# Tuning a minibinder against tRNA 2-thiouridine synthesizing protein C

The binder covers a largely nonpolar surface on tRNA 2-thiouridine synthesizing protein C from Gammaproteobacteria. An alanine-rich helix carrying an aspartate and a phenylalanine runs through the site. Neighboring strands contribute aromatic and branched side chains, and another helix presents adjacent tyrosines.

Target sequence: MSELAPNTNSKNWLITLSGKAQSTAALQAGTDLALAAGAFGQKVTLVFSGEGLALLKAEPDRHEALHRLLGSLPYYEIDRVYALGSHNEAPTYRDDLAVLPMSQAEWAAAEMASDIVVNY

Starting binder, 75 residues: SEELKRKARKYLANPEGYEEIAEYLEEQMPGMKEKVEKEHKRGASPKAVVIMAILQLDPEFGLEALEVVKKQAKQ

This is the structural model for those sequences.
Amino acid sequence: MSELAPNTNSKNWLITLSGKAQSTAALQAGTDLALAAGAFGQKVTLVFSGEGLALLKAEPDRHEALHRLLGSLPYYEIDRVYALGSHNEAPTYRDDLAVLPMSQAEWAAAEMASDIVVNY
Amino acid sequence: SEELKRKARKYLANPEGYEEIAEYLEEQMPGMKEKVEKEHKRGASPKAVVIMAILQLDPEFGLEALEVVKKQAKQ
Repeated sequence: MSELAPNTNSKNWLITLSGKAQSTAALQAGTDLALAAGAFGQKVTLVFSGEGLALLKAEPDRHEALHRLLGSLPYYEIDRVYALGSHNEAPTYRDDLAVLPMSQAEWAAAEMASDIVVNY
Repeated sequence: SEELKRKARKYLANPEGYEEIAEYLEEQMPGMKEKVEKEHKRGASPKAVVIMAILQLDPEFGLEALEVVKKQAKQ
């Protein structure tokens, strides 16, 4: 029985992975945080932008270990996964995640609606 | 809470040494040592689990600790 799931401080988290520092470490840290938050019963919305969008490709060309780790998102009950920006062709996103597009306006709205906002 | 902060800051300064903070968290939240070890085995950073535990015990300090982890990830 999970003592963490139902009761305490179940907050809405918005975690955005952009790779703005152009480093695997930032993307790794954000992914680890998302998985941990899910394990603690938090409601996580995970958004990929910029360099982070590489992690949503069906076939990874960078960050292969991190790409593989993200396959575990459903086990942490994280099913709100978004690709931020203007790639209106939803090309071959990875099929193990239910990736949806998110506009800048939607992202701003999610930011306002979330209890905790983290940008990597 | 001062002991939490000291041990957490020590851990964040030297993340290879997660056992001390994990033992402290276990005393406060039964099952936390297992969670930290499980995340380590999965290849995830124990930092994230530690941060989540801190957020539950001391929300203001937890947010401060989260900022430290974010800064470390940029380096």

All structures here come from modelling, and each effect on binding is a prediction drawn from a modelled interface, with nothing measured.

The binder meets the target through helices 3, 4 and 5 and the loop between helices 3 and 4. Each design makes one edit to the baseline, the best design so far, which is initially the starting binder.

## M52L

Leucine in place of Met52, in binder helix 4, is predicted to be tolerated. Methionine lies against target Trp13, Ala36, Ala37, Phe40 and Gln42. Leucine keeps all but Gln42, while binder Arg42 loses its hydrogen bond to target Tyr76. Preserving the nonpolar contacts appears sufficient, but without a gain the baseline stays.

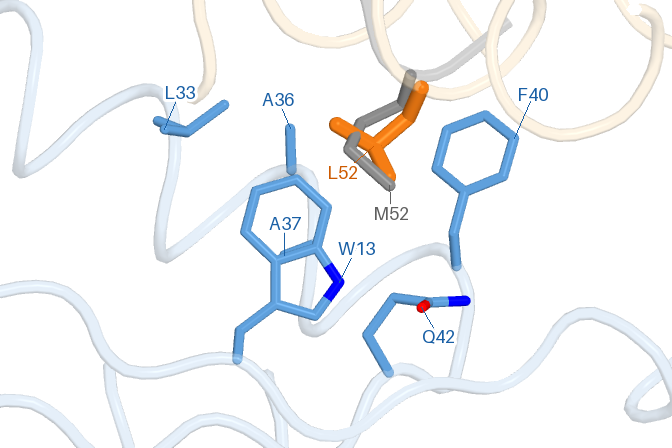
M52L near target Trp13, Ala36 and Phe40, with the old side chain gray, the new one orange and target residues blue. These views use one predicted model apiece and draw its polar contacts as dashes; some don't hold up in repeat predictions, and the text doesn't count them.

## Q56F

The helix 4 edit Q56F is neutral in the prediction. Glutamine and phenylalanine both rest on target Phe40, so an aromatic ring finds no new partner. Elsewhere, the hydrogen bonds from binder Glu39 and Arg42 to target Tyr76 give way to backbone-mediated ones linking Arg42 with target Tyr75 and Tyr76. Gln56 is retained.

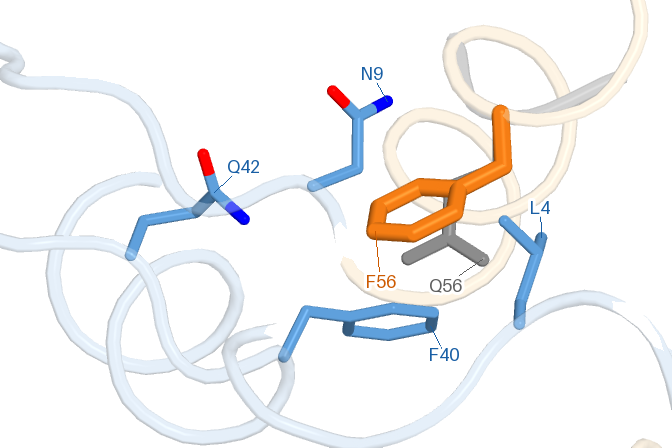
Q56F beside target Phe40 and Gln42.

## S45R

Arginine at binder loop position 45 is expected to be tolerated. Serine contacts target Asp32 and makes a backbone hydrogen bond to it, which arginine exchanges for a salt bridge. Binder Lys70 gains a hydrogen bond to the backbone of target Asn119, but the bonds to target Tyr76 disappear. These changes may offset one another, and the edit is not kept.

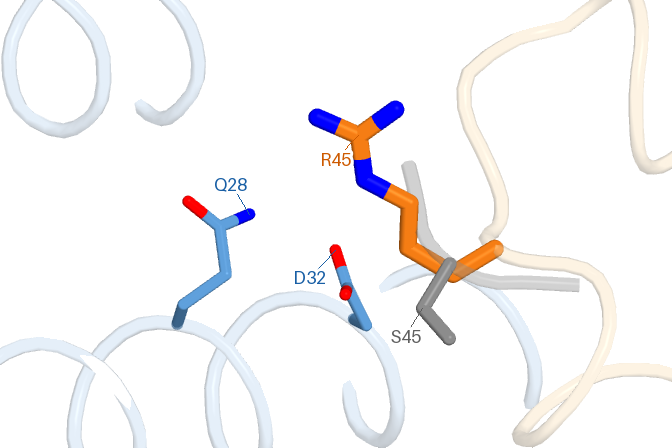
S45R with target Gln28 and Asp32.

## L66Y

Replacing Leu66 in binder helix 5 with tyrosine is predicted to be damaging. Leucine nestles against target Trp13 and Leu33, whereas the variant cannot be placed reliably on the target. A bulky ring with a polar hydroxyl may fit this nonpolar patch poorly. Leu66 stays.

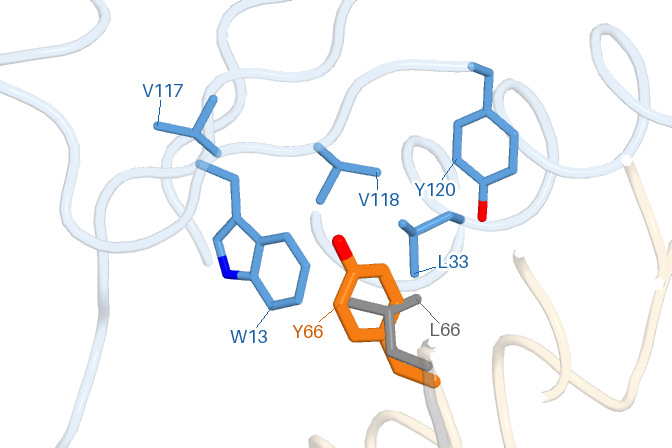
L66Y near target Trp13, Leu33 and Val118.

## M52Y

The prediction for M52Y is damaging. Methionine's broad contact around target Ala36 and Ala37 gives way to an uncertain binding arrangement. Plausibly, a flexible chain can settle between target Trp13 and Phe40 where a rigid phenol ring cannot. The baseline keeps methionine.

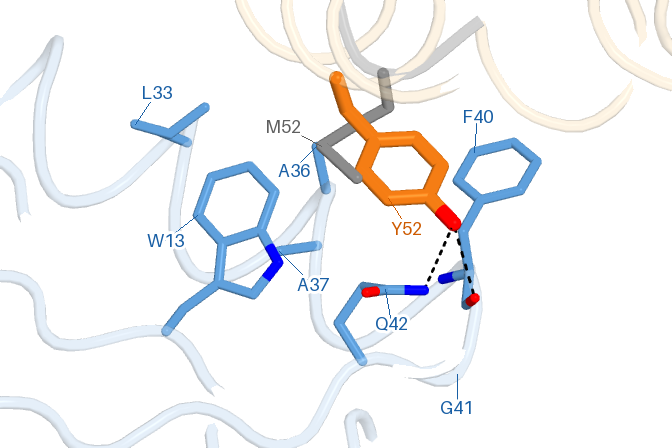
M52Y among target Trp13, Ala36, Ala37 and Phe40.

## E39R

Reversing the charge at position 39 of binder helix 3 is computed to be damaging. Glutamate accepts a hydrogen bond from target Tyr76, a role that the longer, positive arginine side chain cannot fill. The variant yields no dependable model of the complex, however, so the cause remains open. Glu39 is retained.

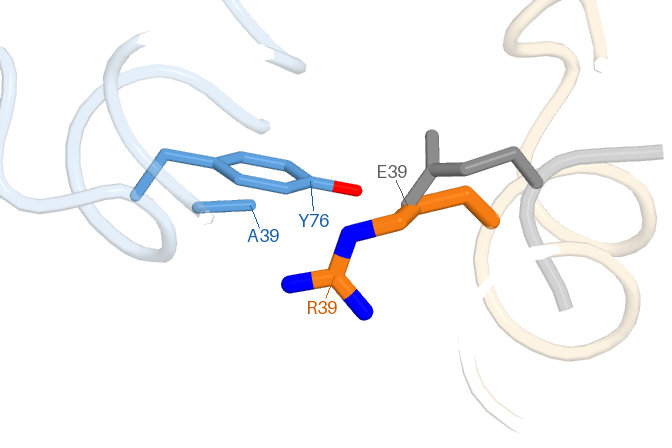
E39R beside target Ala39 and Tyr76.

## L66P

Proline at binder position 66 is predicted to be damaging. It removes the leucine that reaches target Trp13 and Leu33, and it lacks the backbone NH needed for helical hydrogen bonding. Either lost packing or a distorted helix 5 could be responsible, since the variant's placement is too uncertain to distinguish them. The edit is dropped.

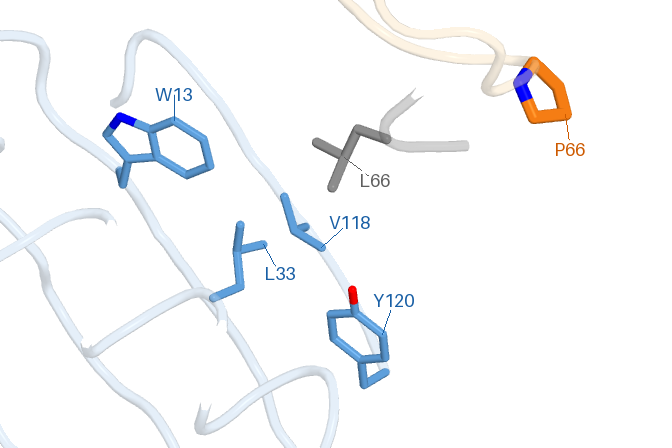
L66P, with the variant superimposed on the baseline's pose, near target Trp13 and Leu33.

## V69W

Tryptophan in place of Val69, in binder helix 5, is predicted to be strongly advantageous. Valine makes no consistent contact, whereas the large indole reaches target Ala29, Asp32 and Leu33. Binder Lys70 also gains a hydrogen bond to the backbone of target Asn119. Binder Glu39 and Arg42 lose their bonds to target Tyr76, but the newly covered surface probably outweighs that cost. This design becomes the baseline.

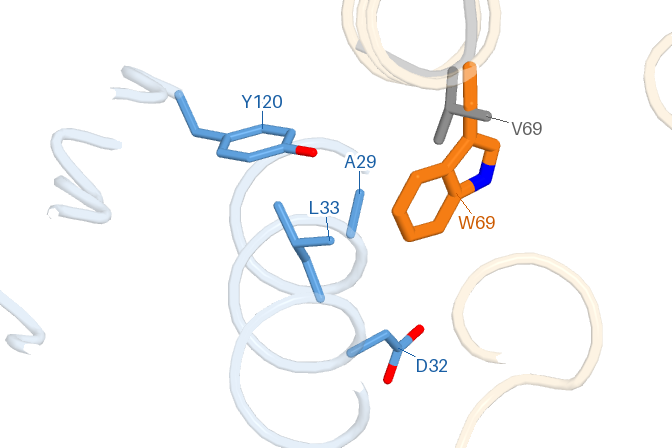
V69W with target Ala29, Asp32, Leu33 and Tyr120.

## S45A

With Trp69 in place, the loop edit S45A is computed to be advantageous. Serine in this baseline touches target Asp32 without a hydrogen bond, and alanine does the same, so the contacts do not explain the gain. Removing the hydroxyl might lower the cost of excluding water. The baseline now carries V69W/S45A.

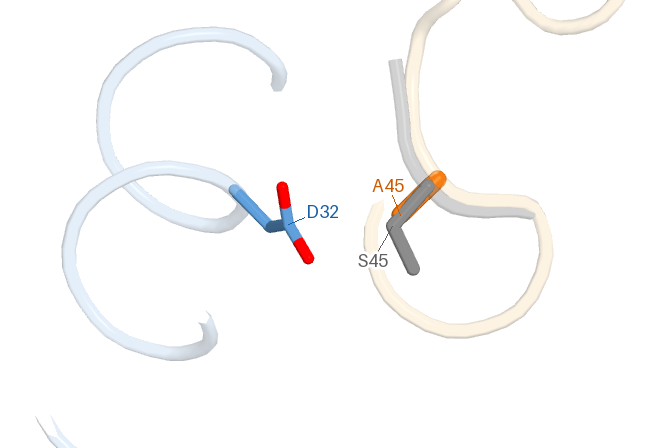
S45A next to target Asp32.

## M32A

Shortening Met32 in binder helix 3 to alanine is predicted to be severely damaging. Methionine leans on target Phe40, while alanine has no lasting contact with the target. A new contact between binder Lys35 and target Leu4 does not compensate, which suggests that covering the Phe40 ring matters. Met32 stays.

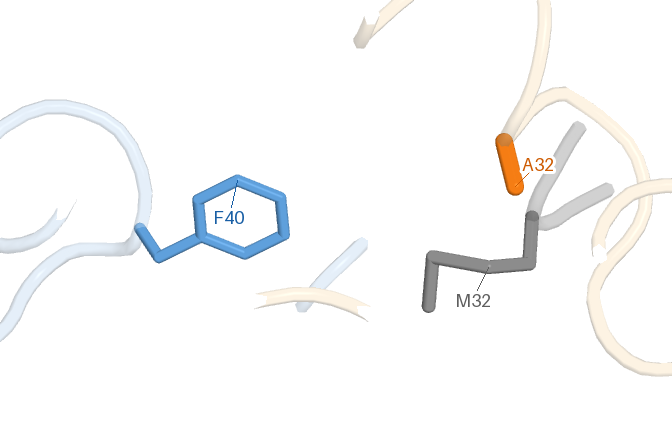
M32A beside target Phe40.

## A44I

In the binder loop, A44I is expected to be advantageous. Alanine only grazes target Tyr76, but isoleucine fits against target Asp32, Leu35, Ala36 and Tyr76. Binder Glu39 now lies against Tyr76 and recovers its hydrogen bond to it, and binder Arg42 bonds to target Tyr75. The branched side chain seems to fill a gap and steady this edge. The baseline becomes V69W/S45A/A44I.

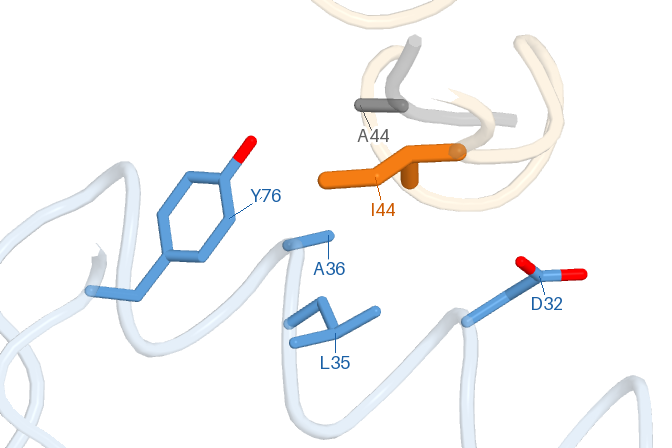
A44I among target Asp32, Leu35, Ala36 and Tyr76.

## A45L

Leucine at binder position 45 is predicted to be tolerated. Like alanine in the current baseline, it touches target Asp32 and makes a backbone hydrogen bond to it, so the extra carbons reach no new residue. Farther away, binder Ala73 loses its backbone hydrogen bond to target Ser23. Ala45 is kept.

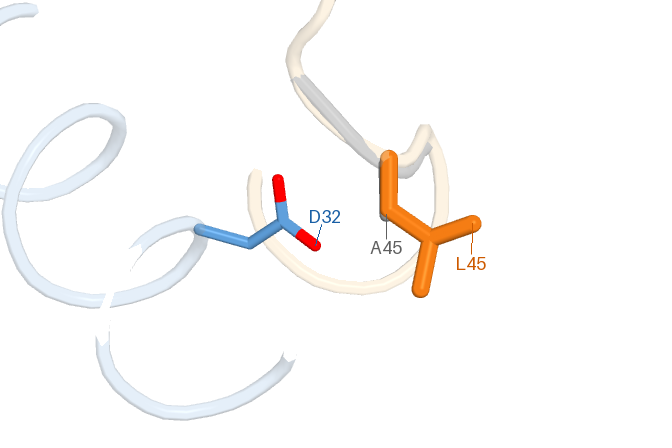
A45L next to target Asp32.

## I44V

Trimming binder Ile44 to valine has a neutral predicted effect. Valine holds on to target Asp32, Leu35 and Ala36 but falls short of Tyr76. Binder Lys35 gains contact with target Ala39, while binder Ala73 loses its bond to target Ser23. Contact with the alanine-rich helix may be what counts most here. Isoleucine remains in the baseline.

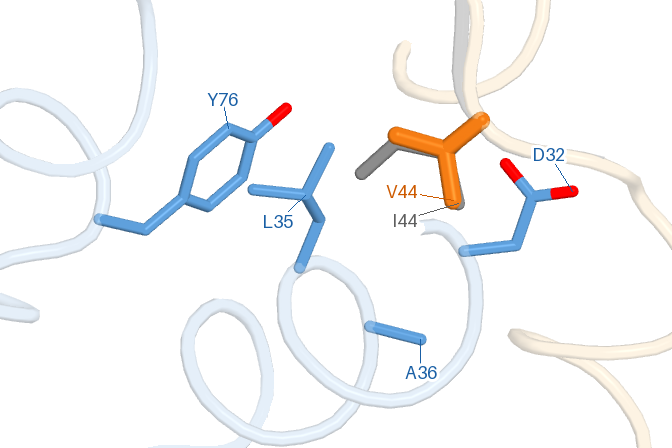
I44V with target Asp32, Leu35, Ala36 and Tyr76.

## R42M

The helix 3 edit R42M is computed to be tolerated. Arginine both lies along target Tyr75 and hydrogen bonds to it, whereas methionine supplies only the packing. The charge and hydrogen bond therefore seem dispensable when a long side chain still meets the ring. The baseline is unchanged.

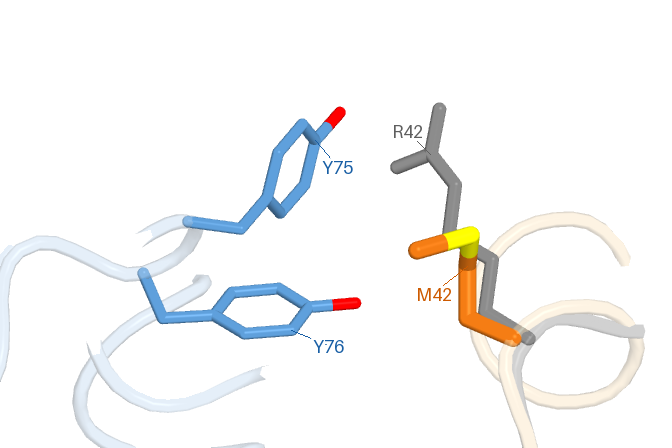
R42M beside target Tyr75 and Tyr76.

## M52N

Asparagine at position 52 of binder helix 4 is predicted to be severely damaging. Methionine spans target Trp13, Ala36, Ala37, Phe40 and Gln42, whereas the variant's position on the target is too uncertain to assign contacts. A short, polar amide would probably underfill this mostly nonpolar site and shed water with little in return. Taken with the leucine and tyrosine designs, this suggests that the position needs a medium-sized, nonpolar side chain. The baseline keeps Met52.

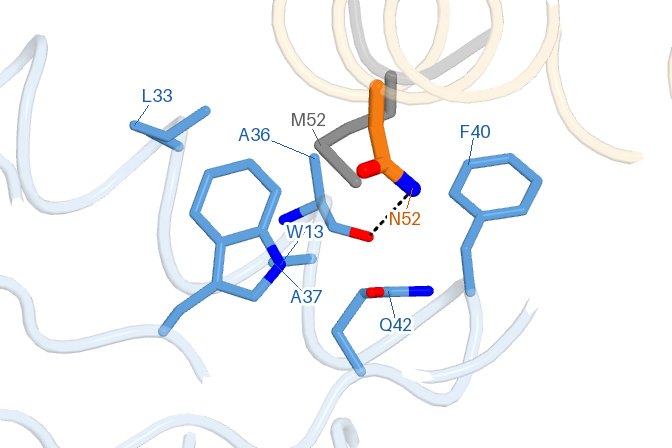
M52N among target Trp13, Ala36, Ala37 and Phe40.

## K70W

Exchanging Lys70 in binder helix 5 for tryptophan is predicted to be tolerated. Both residues contact target Tyr120 and hydrogen bond to the backbone of target Asn119. Tryptophan adds target Val118, and binder Lys74 now meets Tyr120. In return, binder Gln56 leaves target Phe40 and binder Ala73 loses its bond to target Ser23. The trade appears even, and lysine stays.

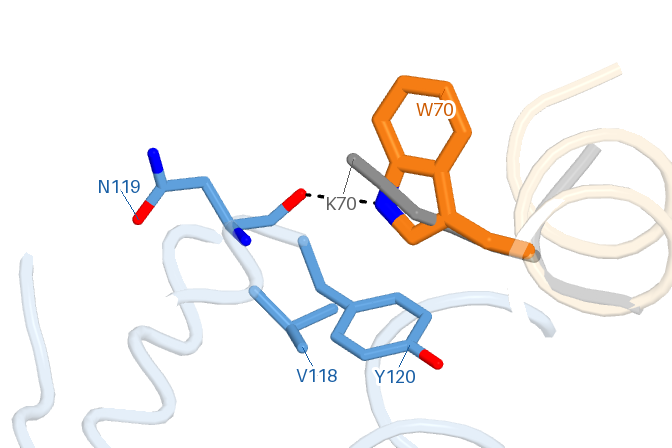
K70W near target Val118, Asn119 and Tyr120.

## A44I/S45A/V69W

The best design overall combines A44I/S45A/V69W. Relative to the starting binder, this combination is predicted to be strongly advantageous, and its interface is modelled with confidence.

Final binder: SEELKRKARKYLANPEGYEEIAEYLEEQMPGMKEKVEKEHKRGIAPKAVVIMAILQLDPEFGLEALEVWKKQAKQ

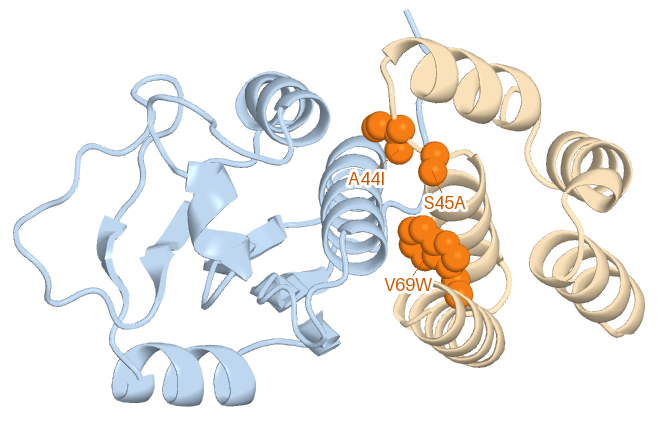
The whole final complex, with the target pale blue, the binder pale orange and the A44I/S45A/V69W side chains as orange spheres.

## What this target wants from a binder

The predictions favor nonpolar coverage of the target helix from Ala29 to Phe40, together with neighboring Trp13. On the binder, that means a large aromatic at position 69, methionine's reach at 32, methionine or leucine at 52, and leucine at 66. In the binder loop, they favor isoleucine or valine at 44 and alanine or leucine at 45.

Binder positions 42, 56 and 70 are more permissive, each accepting a nonpolar replacement that preserves its packing. Glutamate is favored over arginine at binder position 39, although other designs lose its hydrogen bond without a predicted penalty.

The binder edits to avoid are truncation at 32, charge reversal at 39, tyrosine or proline at 66, and tyrosine or asparagine at 52. Added bulk is predicted to help where a small side chain falls short of the target, as at 44 and 69, and to be neutral or damaging where contact already exists.